User: The target is the bacterial flagellar secretion chaperone FliS.

Target sequence: MNHQSALDTYRRDSIENAPPLKLVRMLYQGAIRFLDRAMACEAKDPRSQFVHWLDRADAIVSELRVSLEKSHAPEVSDNLEQLYLFCESEMQRAMNERDPSTLPAVRKVLSQLLEAWTLIEVRQSKGQ

Starting binder: MSKERVEKLREAMEEFLEELLKEYEENKDNKENSKKFELYILTVMAFRAKLQLAEETNDKELYEEVAKQFEKFVKKYYKER

In silico complex, binder last:
């Protein structure tokens, strides 16, 4: 009877007091927005906001990763963790080296995952 | 890894996602089954994201990993139906 949902990939106590799938979607959208702002900067210019926006995108992805719940949906959570670690690693390297070359790949990963969460959120709303 | 192999695997993932989405819609009134299909859809979409990453970074090891994960997942799915 107690059936797990898509949100079981995240710990409930880490995503408190909001509609769970809406919060996940908003975090993805925020990370992508900050990533886009960073990509619009001149990365090699130390006066630009490149590092500022990328650091904020990185922080959101880190929060998504540490909020994962491995015990309820380990197969999906393990794969998401691997993808988040890639994104974090590339964003941190991009900040340190002022090299935006892999950020489009990071954006594509986040966008494809956002598509998945959005699809489920919409269908849950309609199925109510 | 060849462009052809990546495209064939992506097509297989998309075809399987279509099947999962069909089953999800057919099971909307059964909350136990609809939640199960939500997790299956998320799993396969994560595989698709991993494949895209392998393609973008030319990472043969990641490609082989996700190909094995997807094949095992699909076999398990049809064995348990």
């Amino acid at each position: 009877m107690n059936h797990q949902s898509a949100l079981d990939t995240y710990r409930r106590d880490s995503i408190e007091n909001a509609p769970p799938l809406k919060l996940v979607r908003m975090l993805y959208q925020g990370a992508i927005r900050f990533l886009d702002r960073a990509m619009a900067c001149e990365a090699k210019d130390p006066r630009s906001q490149f590092v500022h926006w990328l650091d904020r995108a990185d922080a959101i992805v880190s929060e998504l990763r540490v909020s994962l719940e491995k015990s309820h949906a380990p197969e999906v959570s393990d794969n998401l963790e691997q993808l988040y670690l890639f994104c974090e690693s590339e964003m941190q390297r991009a900040m340190n080296e002022r090299d935006p070359s892999t950020l489009p790949a990071v954006r594509k990963v986040l966008s494809q995952l956002l598509e998945a969460w959005t699809l489920i959120e919409v269908r849950q709303s309609k199925g109510q | 890894m060849s462009k052809e192999r990546v495209e064939k695997l992506r097509e297989a993932m998309e075809e399987f996602l279509e099947e999962l989405l069909k089953e999800y819609e057919e099971n909307k009134d059964n909350k136990e089954n609809s939640k199960k299909f939500e997790l299956y859809i998320l799993t396969v979409m994560a595989f698709r994201a991993k494949l895209q990453l392998a393609e973008e970074t030319n990472d043969k090891e990641l490609y082989e990993e996700v190909a094995k994960q997807f094949e095992k997942f699909v076999k398990k799915y049809y064995k348990e139906r």

Advisor: Every structure and every effect on binding here is computed, a judgement drawn from the modelled interface rather than a measurement.

User: Categorise the binder variant with L to Y at position 21 and E to V at position 38: affinity-enhancing, affinity-reducing, or affinity-neutral?

Advisor: Strongly affinity-reducing, by prediction, so the starting design stays. On the binder's first helix, L21 rests against target L119, whereas tyrosine meets target R123 instead. On the second helix, V38 still touches target I120 but cannot make the glutamate's hydrogen bond to target Q124. Either loss could be responsible.

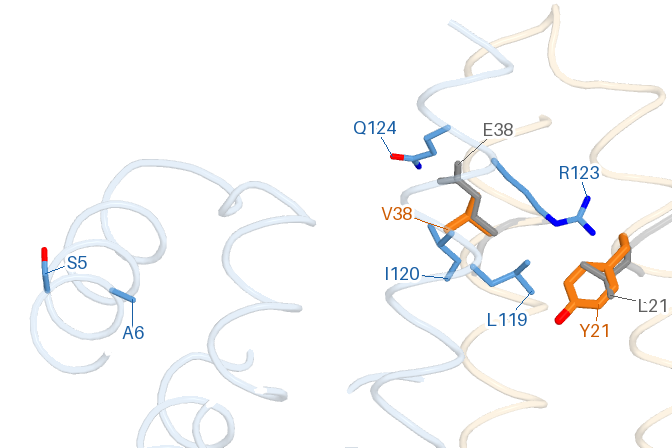
Binder changes E to V at 38 and L to Y at 21 near target L119, I120, R123 and Q124, with old side chains gray, new ones orange and target residues blue. These views use one predicted model apiece and draw its polar contacts as dashes; the discussion ignores those that don't recur across predictions.

User: Rate R to N at position 48 with E to Q at position 65: helps, hurts, or neutral?

Advisor: Neutral in the prediction, and neither is kept. Position 48, on the second helix, gives up a salt bridge to target E115 and only grazes target Q112. Q65, on the third helix, gains a hydrogen bond to target Q82. The bridge may be dispensable, or the effects may cancel.

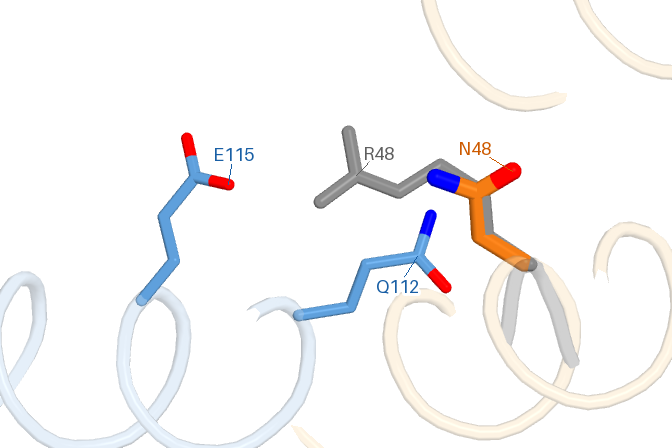
R to N at binder position 48, beside target Q112 and E115.

User: Is E to M at position 25 with F to K at position 47 expected to increase affinity for the target?

Advisor: No; a large decrease is expected, and both are dropped. Methionine still lies against target R123 but lacks the charge for E25's salt bridge. Lysine hardly reaches target N79, which F47's ring covers, and binder Q69 loses its hydrogen bond to that same asparagine. Both sites plausibly suffer.

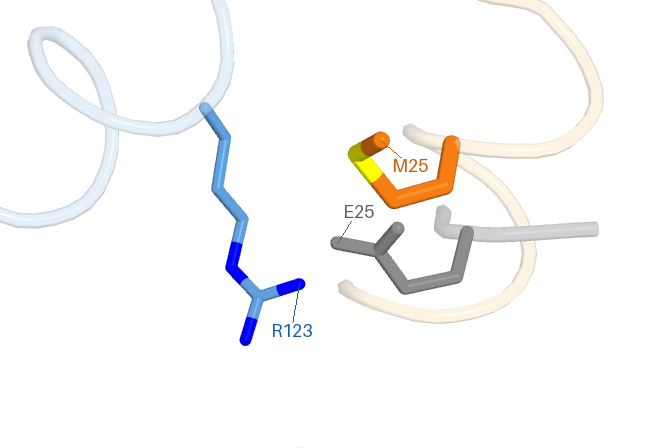
E to M at binder position 25, beside target R123.

User: How would you categorise N to S at position 27 with R to Q at position 48?

Advisor: Affinity-enhancing, as modelled, and this becomes the best design so far. Position 27, on the first helix, has no stable target contact before or after. Q48 loses the salt bridge to target E115 and just brushes target Q112, much as asparagine does. The bridge thus seems unnecessary, but the contacts do not explain the gain.

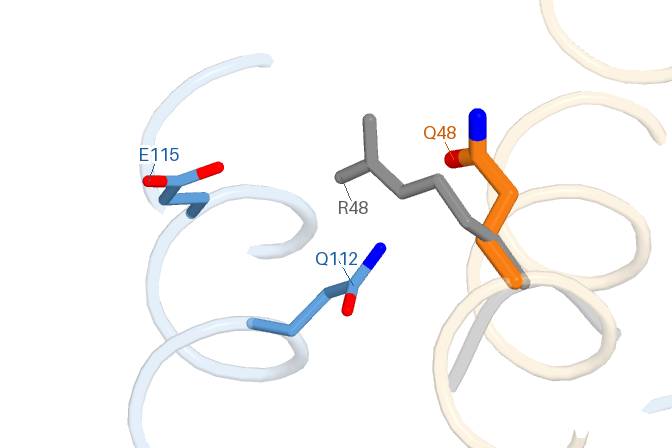
R to Q at binder position 48, beside target Q112 and E115.

User: Building on that, does A to I at position 49 with E to G at position 56 help, hurt, or do neither?

Advisor: It is predicted to hurt badly, so neither is retained. Binder A49 sits against target L83 and Q112. Isoleucine also reaches V109 and L113, yet binder contacts with target E75, N79 and E115 disappear, perhaps because the extra bulk shifts the helix. Glycine removes E56's salt bridge to target K108 and generally destabilises helices, so it could equally be the cause.

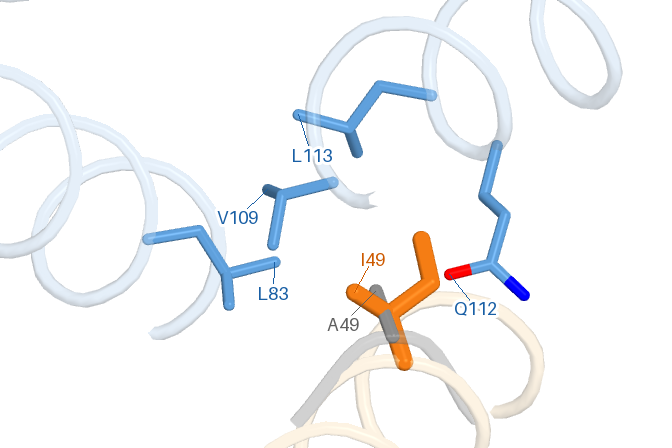
A to I at binder position 49, among target L83, V109, Q112 and L113.

User: Should L to G at position 42 with L to I at position 62 raise affinity?

Advisor: No; a steep fall is expected, and the variant is set aside. Binder L42 nestles among target A6, V76, A116, W117 and I120, while binder L62 only skims target Q82. The variant cannot be placed on the target with any confidence. Stripping a side chain from that hydrophobic pocket is the likelier cause.

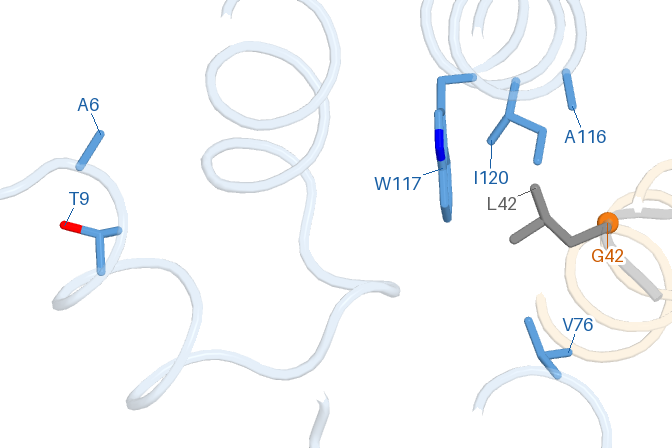
L to G at binder position 42, among target A6, V76, A116, W117 and I120.

User: Which category fits D to E at position 29 with E to Q at position 38?

Advisor: Affinity-reducing, by prediction, so the best design so far stands. Loop position 29 makes no lasting target contact either way. Binder E38 hydrogen-bonds to target S5 and Q124, whereas glutamine keeps only the contact with target I120. Valine also loses the Q124 bond, which suggests that the carboxylate matters here.

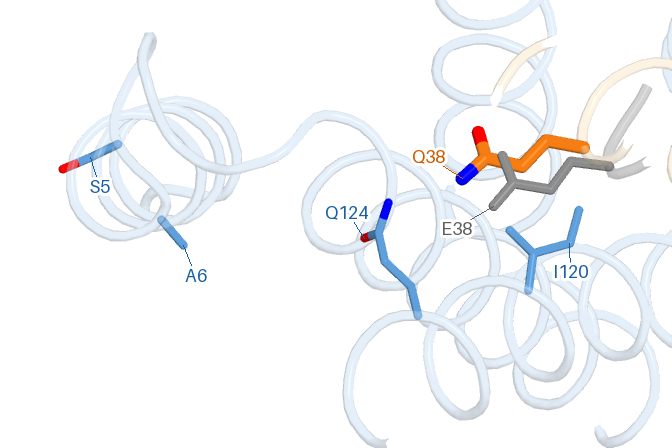
E to Q at binder position 38, near target S5, A6, I120 and Q124.

User: How do you rate F to H at position 47 with E to H at position 65?

Advisor: It hurts greatly in the prediction and is not kept. H47 makes scant contact with target N79, and H65 loses the hydrogen bond that E65 now makes to target Q82. Binder Q69 again lets go of N79. As with lysine, a more polar residue may replace phenylalanine poorly, though position 47 is never changed alone.

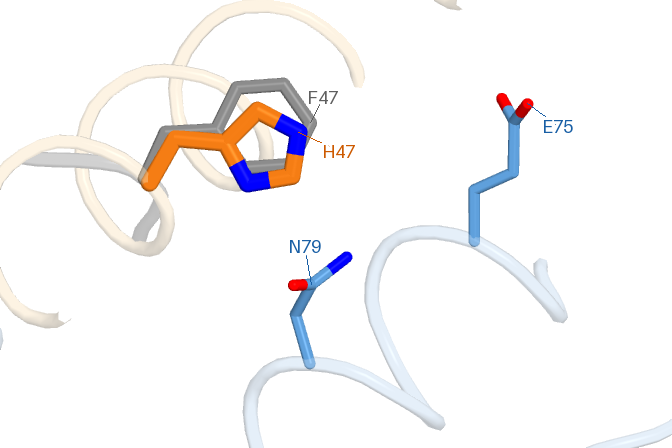
F to H at binder position 47, near target E75 and N79.

User: Is an affinity increase expected from I to L at position 41 with Q to R at position 52?

Advisor: No; a decrease is expected, and both are discarded. Position 41 has no persistent target contact with either side chain. Binder Q52, on the second helix, hydrogen-bonds to the backbone of target K108. Arginine stays against K108 without that bond and brings a positive charge near the lysine, which may be unfavourable.

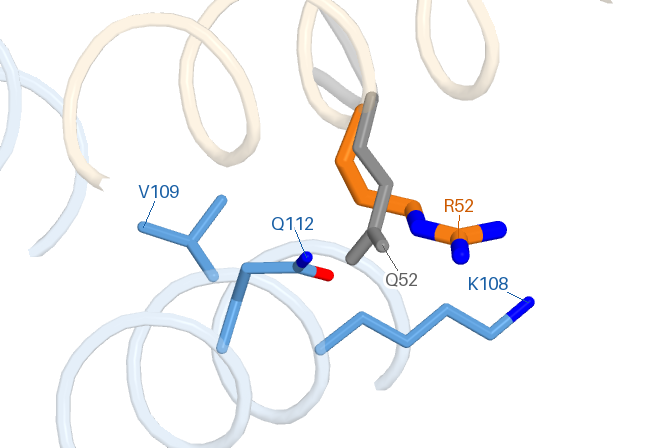
Q to R at binder position 52, near target K108, V109 and Q112.

User: Categorise K to S at position 35 with K to Q at position 50.

Advisor: Predicted to be strongly affinity-reducing, so neither carries forward. Serine loses binder K35's contact with target S5. Binder K50 hydrogen-bonds to target N79 and Q82, but the shorter glutamine bonds only to N79. Binder L42 also slips from target A116 and I120, suggesting that the disturbance spreads to the hydrophobic pocket.

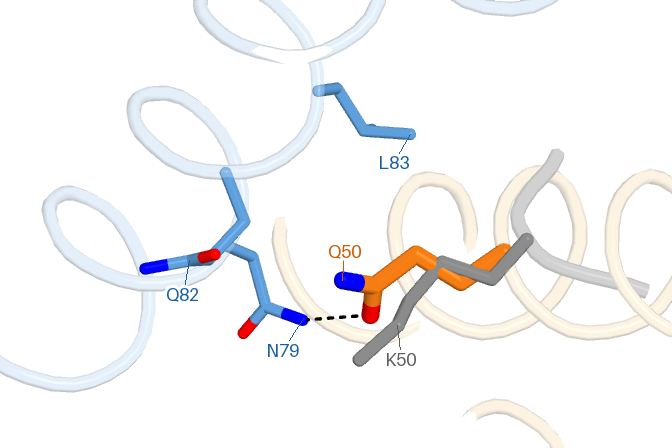
K to Q at binder position 50, near target N79, Q82 and L83.

User: Rate K to H at position 35 with L to Q at position 39.

Advisor: Neutral, as computed, leaving the best design so far unchanged. Histidine preserves the contact with target S5, and position 39 trades target A73 for V76. This early stretch of the second helix seems to tolerate some substitution.

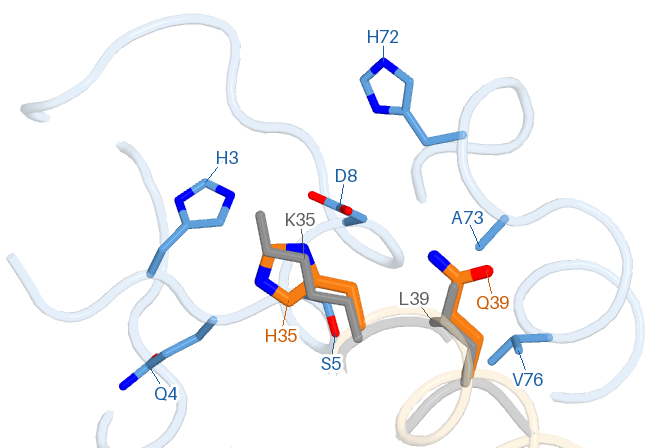
L to Q at binder position 39 and K to H at 35, near target S5, A73 and V76.

User: Would Q to S at position 52 with K to R at position 76 be expected to raise affinity?

Advisor: Yes, an increase is expected, and both enter the best design so far. Serine stays against target K108 and hydrogen-bonds to target Q112 in place of the K108 backbone. On the third helix, binder K76 has no steady partner, whereas R76 forms a salt bridge with target E75. Either new polar link could account for the gain.

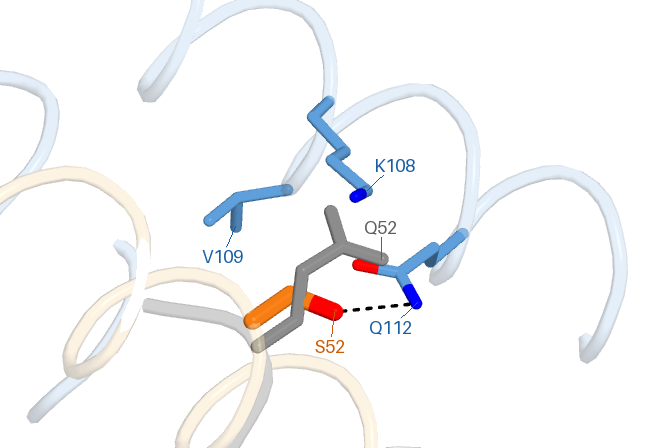
Q to S at binder position 52, near target K108, V109 and Q112.

User: From there, how would you categorise K to R at position 28 with L to K at position 42?

Advisor: Sharply affinity-reducing, by prediction, and both are dropped. R28, in a binder loop, only grazes target K126 and G127. K42 retains target W117 and I120 but loses V76 and A116. A charge in this hydrophobic pocket is probably costly; like the glycine variant, this points to a need for nonpolar bulk.

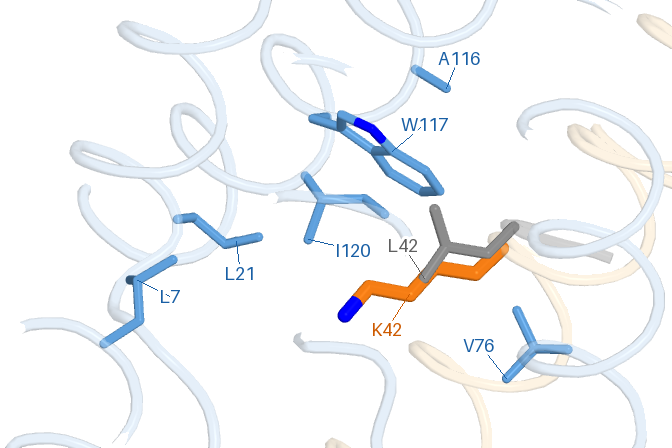
L to K at binder position 42, among target V76, A116, W117 and I120.

User: Does F to Y at position 47 with L to I at position 53 help, hurt, or come out neutral?

Advisor: It is modelled as neutral and is not adopted. Tyrosine keeps a large ring against target N79 and adds a hydrogen bond to target E75, though binder Q69's bond to N79 goes. Isoleucine, late in the second helix, meets target F86 and V109 just as leucine does. Both changes largely conserve the chemistry, which may explain the tolerance.

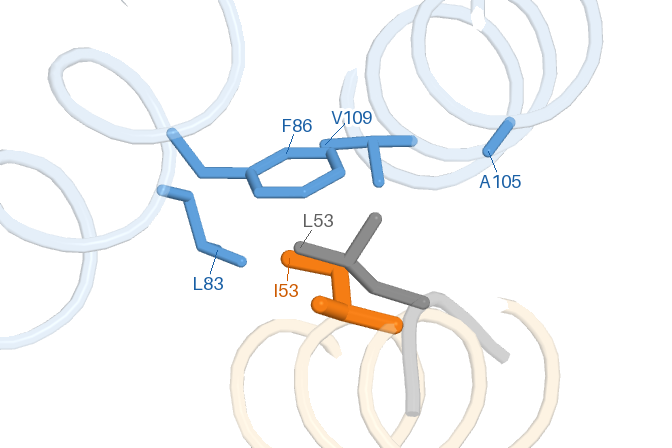
L to I at binder position 53, near target L83, F86, A105 and V109.

User: Is M to Y at position 45 with L to I at position 53 expected to increase affinity?

Advisor: Yes, an increase is expected, making this the best design so far. Midway along the second helix, tyrosine keeps methionine's contacts with target E115 and A116 and adds a hydrogen bond to E115. I53 again meets target F86 and V109. Since the previous variant also contains I53 and shows no gain, Y45 is the likelier contributor, though it is not tested alone.

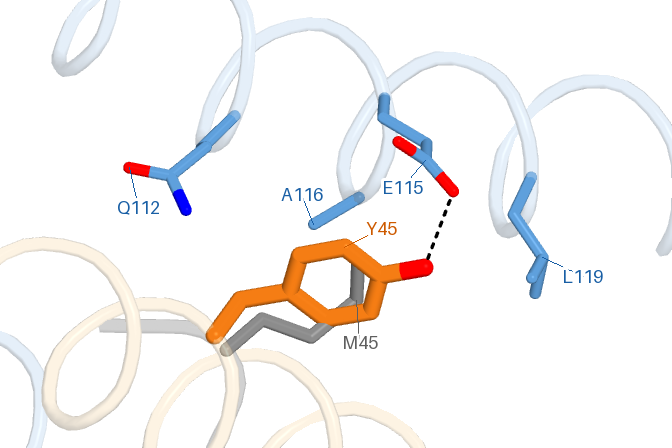
M to Y at binder position 45, near target Q112, E115, A116 and L119.

User: With those in place, categorise K to H at position 35 with A to S at position 46.

Advisor: Affinity-neutral in the prediction, so neither is kept. Histidine again maintains the contact with target S5. Binder A46 lightly touches target N79, L83 and L113, and serine adds a hydrogen bond to N79. Lost binder contacts with target V76, V109 and I120 may offset that bond.

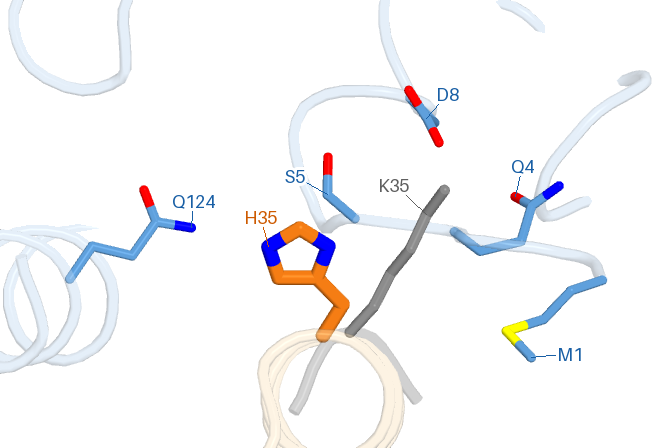
K to H at binder position 35, near target Q4, S5 and D8.

User: How does S to Y at position 27 with Y to R at position 45 rate?

Advisor: It is predicted to hurt, and the best design so far stays. Position 27 loses a faint contact with target R123. R45 forms a salt bridge with target E115 and still touches A116, but no longer lies against E115 as the ring does. The ring's fit may be worth more than a charge pair, although Y27 could also contribute.

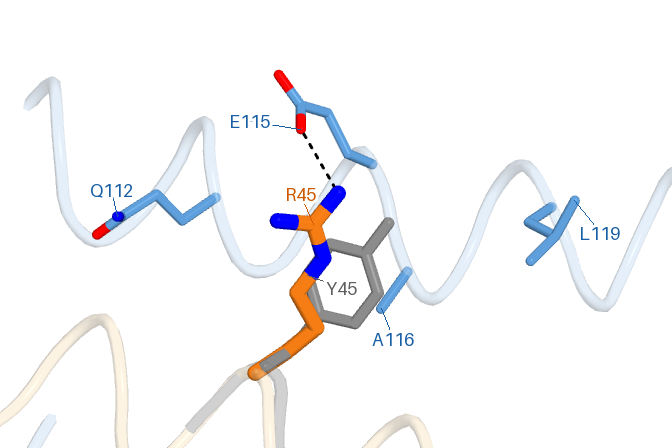
Y to R at binder position 45, near target Q112, E115, A116 and L119.

User: Should E to F at position 38 with L to A at position 42 increase affinity?

Advisor: No; a large decrease is expected, and neither is kept. Binder E38's hydrogen bonds to target Q124 and the A6 backbone vanish, as does L42's fit among target A6, V76, W117 and I120. The binder docks differently, with both new side chains against target F86. Removing these neighbouring anchors probably undoes the original arrangement.

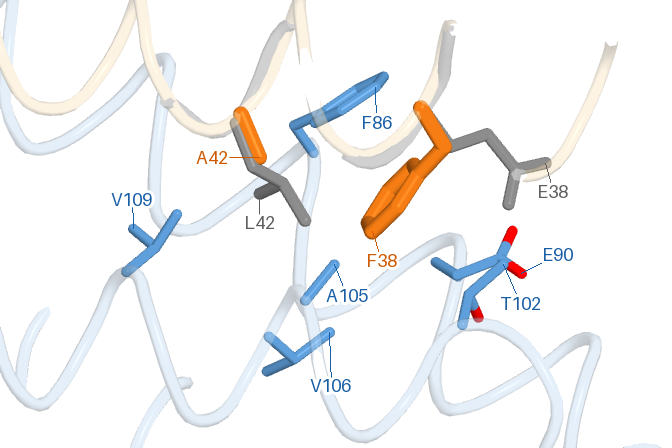
E to F at binder position 38 and L to A at 42, near target F86, E90, A105 and V109, with the old binder overlaid on the new pose.

User: Which design is best overall, and what does this target want from a binder?

Advisor: The best carries S27, Y45, Q48, S52, I53 and R76. It is predicted to bind far better than the starting design, with a confidently modelled interface.

Final sequence: MSKERVEKLREAMEEFLEELLKEYEESKDNKENSKKFELYILTVYAFQAKLSIAEETNDKELYEEVAKQFEKFVKRYYKER

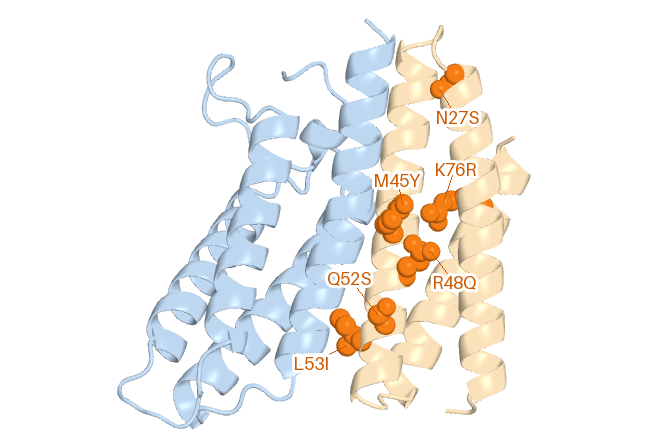
The whole final complex, target pale blue and binder pale orange, with side chains that differ from the start as orange spheres.

Because the changes come in pairs, each position's role is an inference. The predictions favor an interface carried by the binder's second helix, with leucine at 42 in the hydrophobic pocket around target V76, W117 and I120, and leucine or isoleucine at 53 against target F86 and V109. They favor tyrosine at 45 over target E115 and A116, phenylalanine or tyrosine at 47, and a small residue at 49.

Among polar contacts, they favor binder E38 for target Q124, binder E25 for target R123, binder K50 for target N79 and Q82, binder S52 for target Q112, and binder R76 for target E75.

They disfavor shrinking or charging position 42, replacing the glutamate at 38, putting lysine or histidine at 47, and putting arginine at 45 or 52. A salt bridge to target E115 appears unnecessary, and added contacts do not by themselves bring better predicted binding.